The target is a bacterial secondary thiamine-phosphate synthase enzyme.

Target sequence: MNYHTATITCQTTRPIDIIDITADVRSALEESGLQQGTVTLLSRHTTACLNINEREERLMQDMTTWLKRFIPKDGDWLHNIETIDGRDNAHSHLLGLFMNSSETIPFSEGQLMLGKWQSIFFIELDGPRPKREVLVHIQGE

Starting nanobody, numbered sequentially along the chain: QLQLVESGGGLVQAGGSMRLSCAASRNIVDYRLGWHRQAPGKQRELVAKIGSQSSIYADSVKGRFTISRDNTKNTVYLQMNSLKVEDTAVYYCAAAETETYRKYWGQGTQVTVSS

All structures and effects on binding described here come from computation, and none has been measured.

## S55→D with Y57→M

The first mutant combines S55→D and Y57→M in the nanobody's CDR2 and is predicted to bind far worse than the starting design. Originally, S55 forms a backbone-to-backbone hydrogen bond with target T9, while Y57 only grazes target A6, T7 and T9. The mutant cannot be placed reliably on the target, and the effects of the two mutations cannot be separated. The starting design remains the parent sequence, from which the next mutant is made.

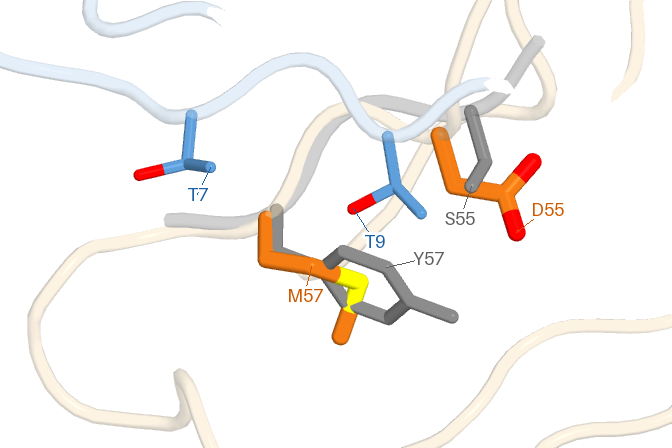
S55→D and Y57→M overlaid on the parent's pose, with old side chains in gray, new ones in orange, and target T7 and T9 in blue. Here and below, any dashes link polar atoms that lie close in one sampled model; the text goes by what most predictions agree on, which may be fewer bonds.

## I56→L

With I56→L in CDR2, the modelled interaction gets stronger. Isoleucine packs against target strand residues A6 and I8 and helix residue A28, whereas leucine rests on S27 and A28, both in the helix. Binder K49 now packs against target S27 and binder Y57 against target T9, although binder E45 comes close to the like charge of target E31. Moving the side chain's branch point outward may let CDR2 settle more comfortably. L56 is carried forward.

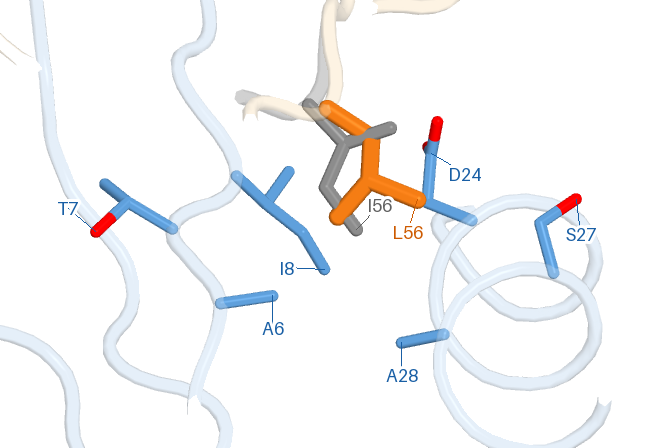
I56→L among target A6, T7, I8, D24, S27 and A28.

## E97→H

The CDR3 mutation E97→H comes out far ahead in the prediction. Neither residue touches the target consistently, but binder R32 gains a hydrogen bond to target S27. Removing a negative charge may ease the approach to a surface bearing target D24, E30 and E31, though direct contacts do not account for so large a gain. H97 joins L56 in the parent sequence.

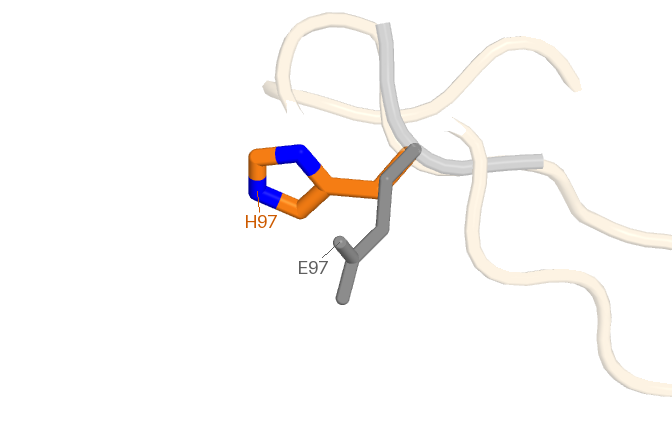
E97→H, with no target residue near enough to be drawn.

## R32→P

R32→P, in CDR1, is predicted to destabilize the complex severely. The arginine lies against the target helix, packing on A23, forming a salt bridge with D24 and hydrogen bonding to S27. Proline can supply neither polar interaction and also constrains the backbone, which may explain why no dependable binding mode emerges. R32 is retained.

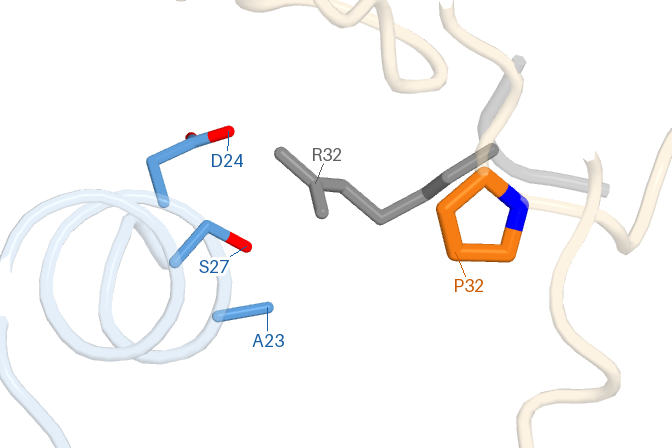
R32→P beside target A23, D24 and S27.

## Q53→H

The mutant carrying Q53→H in CDR2 is predicted to bind much worse. Q53 pairs its backbone with that of target Q11, makes a further hydrogen bond to the Q11 backbone, bonds to target D17 and packs against target I19. With histidine, the nanobody's placement is uncertain. A rigid ring probably cannot match the reach and bonding geometry of the flexible amide, and the parent sequence stands.

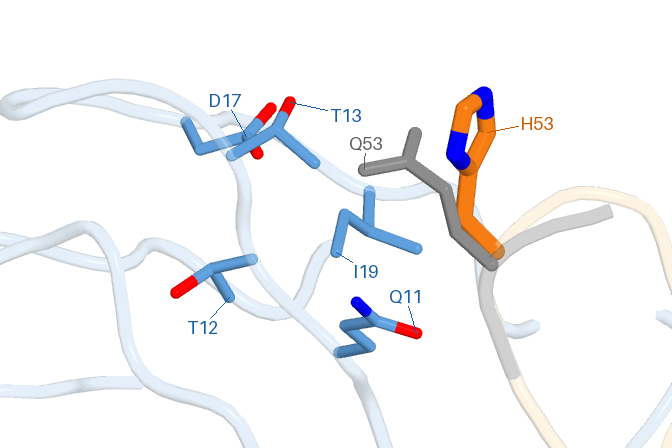
Q53→H near target Q11, T12, T13, D17 and I19.

## R32→Q with L56→P

Together, R32→Q and L56→P fall far behind in the prediction. In the parent, both positions engage the target helix, R32 at A23, D24 and S27, and L56 at S27 and A28. The mutant has no well-defined position on the target. Glutamine lacks the charge for a salt bridge, and proline may distort the CDR2 backbone, so either could be responsible. Neither is kept.

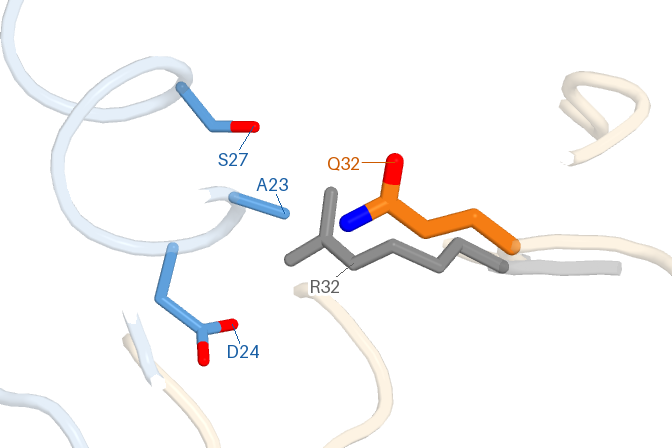
R32→Q superimposed on the parent's pose, with target A23, D24 and S27.

## R32→A

The modelled interaction becomes much weaker with R32→A. Alanine's methyl group cannot reproduce arginine's bonds to target D24 and S27, and no reliable complex is obtained. Because alanine is easy on the backbone, this suggests that losing the arginine side chain is costly even without the constraint of a proline. The parent sequence is unchanged.

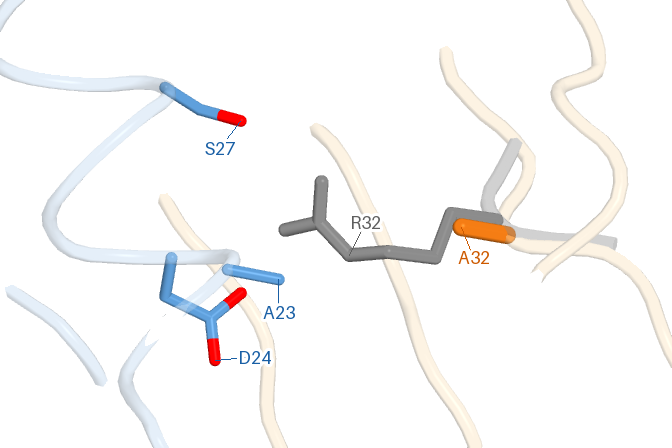
R32→A with target A23, D24 and S27.

## S55→R

S55→R is predicted to destabilize the complex greatly. The backbone hydrogen bond to target T9 survives, so the contacts leave the loss unexplained. One possibility is that a long, charged side chain is hard to accommodate where the two backbones run so close together. Serine stays.

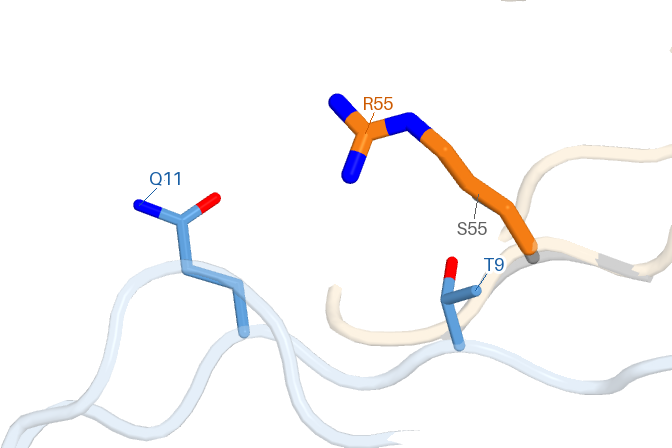
S55→R next to target T9 and Q11.

## S52→D with Y101→G

Pairing S52→D in CDR2 with Y101→G in CDR3 gives a mutant that is predicted to bind better. Neither position holds a lasting contact with the target, before or after. An indirect effect on loop shape is conceivable, but the gain cannot be assigned to either mutation. Both enter the parent sequence, alongside L56 and H97.

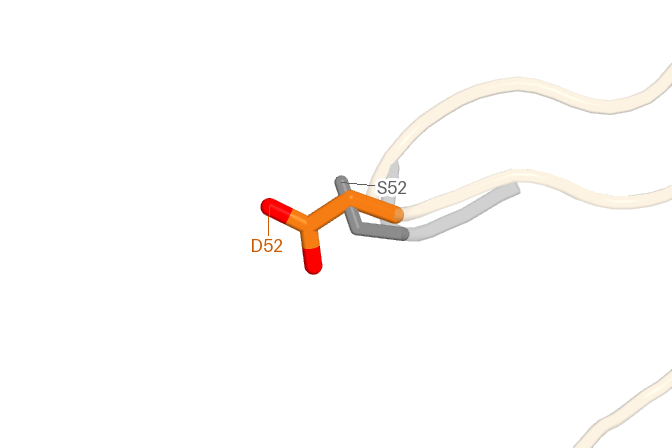
S52→D, with no target residue within drawing distance.

## L56→S with T100→D

L56→S and the CDR3 mutation T100→D jointly make the modelled interaction far weaker. L56 packs against target S27 and A28, whereas T100 has no stable partner, and the mutant's binding mode is unresolved. Serine gives up nonpolar surface, and aspartate adds negative charge against an already acidic target. Either may contribute, and both are discarded.

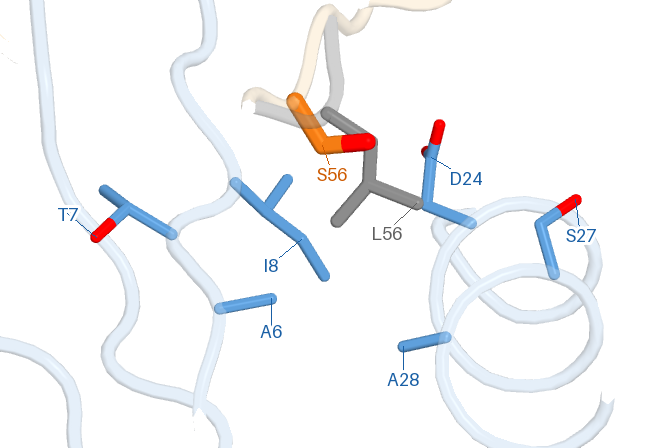
L56→S laid over the parent's pose, among target residues including I8, S27 and A28.

## R32→T

R32→T comes out behind in the prediction. In the current parent, arginine packs against target A23 and forms the salt bridge with target D24, while threonine makes no persistent contact. As with alanine, a short, neutral side chain appears unable to span the gap to the helix. The parent sequence keeps R32.

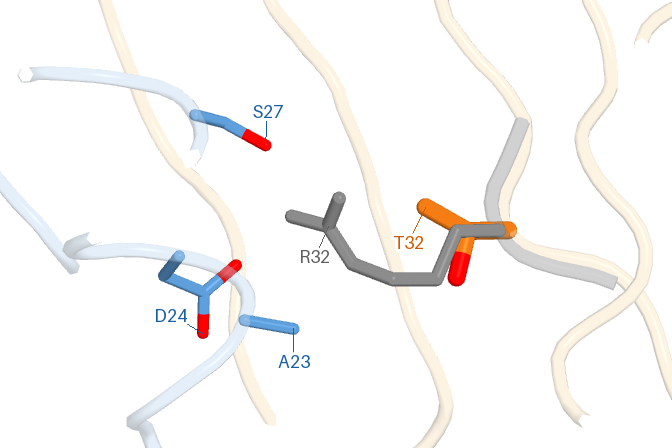
R32→T opposite target A23, D24 and S27.

## Q53→G

With Q53→G, the nanobody is predicted to bind far worse. Glycine could in principle preserve the backbone pairing with target Q11, but it has no side chain to offer target D17 or I19, and the mutant finds no convincing placement. Added flexibility in CDR2 may compound the loss. The mutation is dropped.

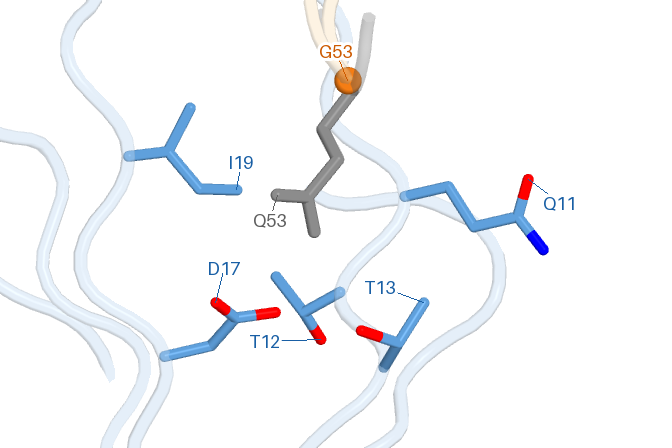
Q53→G alongside target Q11, T12, T13, D17 and I19.

## Q53→Y with L56→Y

The combination of Q53→Y and L56→Y is predicted to destabilize the complex sharply. Bulky rings replace both the glutamine that meets target Q11, D17 and I19 and the leucine that meets target S27 and A28. Crowding at either site is plausible, but the modelled arrangement is too uncertain to show it, and neither mutation is tested alone. The parent sequence stays as it is.

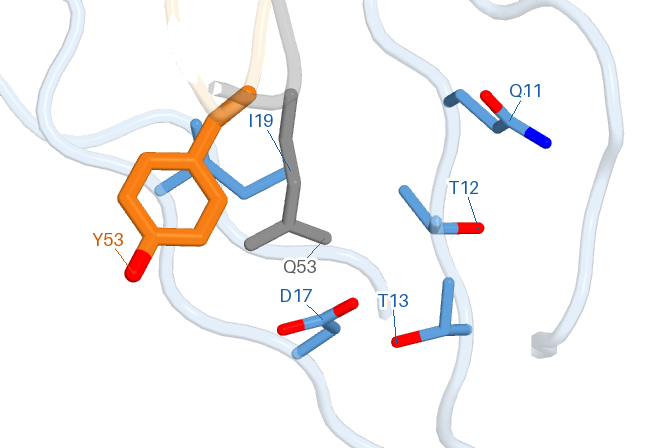
Q53→Y overlaid on the parent's pose, near target residues including Q11, D17 and I19.

## K103→Y

K103→Y, in CDR3, comes out about level with the parent in the prediction. Lysine's salt bridge with target E30 disappears, and tyrosine establishes nothing durable in its place. The bridge may therefore add little, as is common for ion pairs exposed to water. K103 is kept.

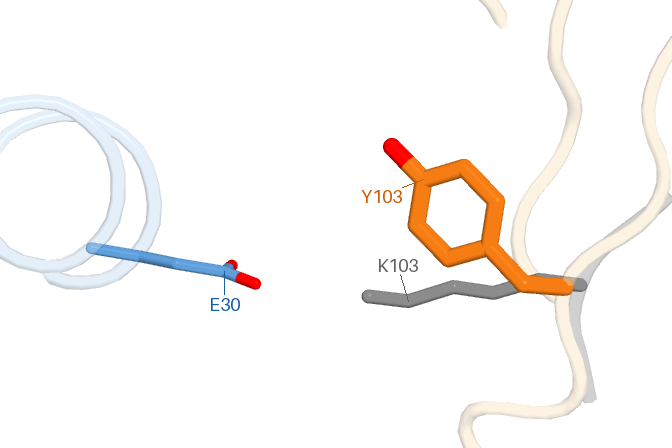
K103→Y beside target E30.

## S54→T

The modelled interaction gets weaker with S54→T in CDR2. Threonine preserves serine's hydrogen bond to target D24 and also packs against that residue, while binder L56 gains contact with target I8. These additions do not explain the decline, although the extra methyl group might crowd the site or partly shield the D24 carboxylate from water. Serine is retained.

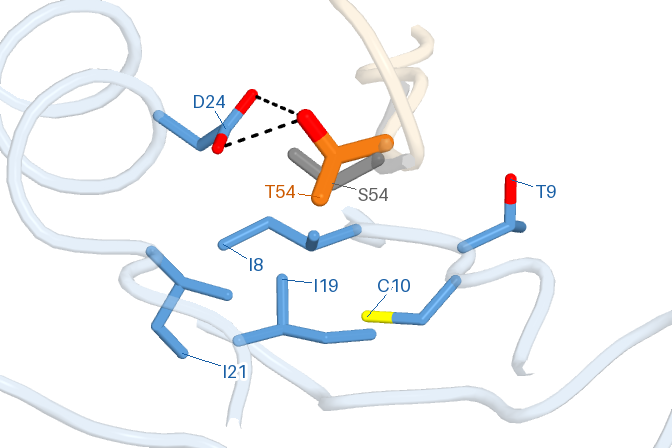
S54→T among target I8, T9, C10, I19, I21 and D24.

## The resulting design and what the target favors

The best design of the series carries S52→D, I56→L, E97→H and Y101→G. It is predicted to bind far better than the starting nanobody, and its interface is modelled with confidence.

Final sequence: QLQLVESGGGLVQAGGSMRLSCAASRNIVDYRLGWHRQAPGKQRELVAKIGDQSSLYADSVKGRFTISRDNTKNTVYLQMNSLKVEDTAVYYCAAAHTETGRKYWGQGTQVTVSS

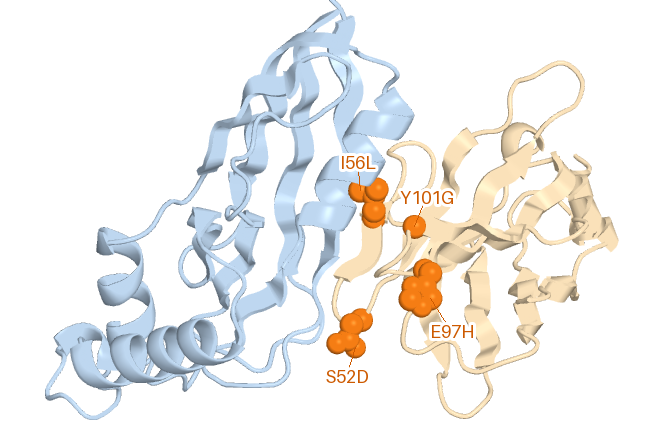
The final complex, with the target in pale blue, the nanobody in pale orange and the side chains that differ from the start as orange spheres.

The predictions favor a binder whose CDR2 runs along a target strand and the adjoining loop, with binder Q53, S55 and Y57 pairing backbones with target Q11, T9 and T7, respectively. Among the side chains tried, they prefer glutamine's flexible amide at position 53, small serines at 54 and 55, and a nonpolar leucine at 56 against target S27 and A28. In CDR1, they favor a long, positively charged arginine at 32 that reaches target D24.

Further modelled contacts, untested by mutation, join binder L46 to target E31, binder K49 to target S27, binder D59 to target T5, and binder K62 to target T7 and E133. Away from direct contact, the predictions favor histidine over glutamate at binder position 97, and D52 with G101 as a pair, while the salt bridge from K103 appears dispensable. They argue against shortening R32, replacing Q53 with a ring or glycine, and enlarging S54 or S55, even when the existing hydrogen bonds survive.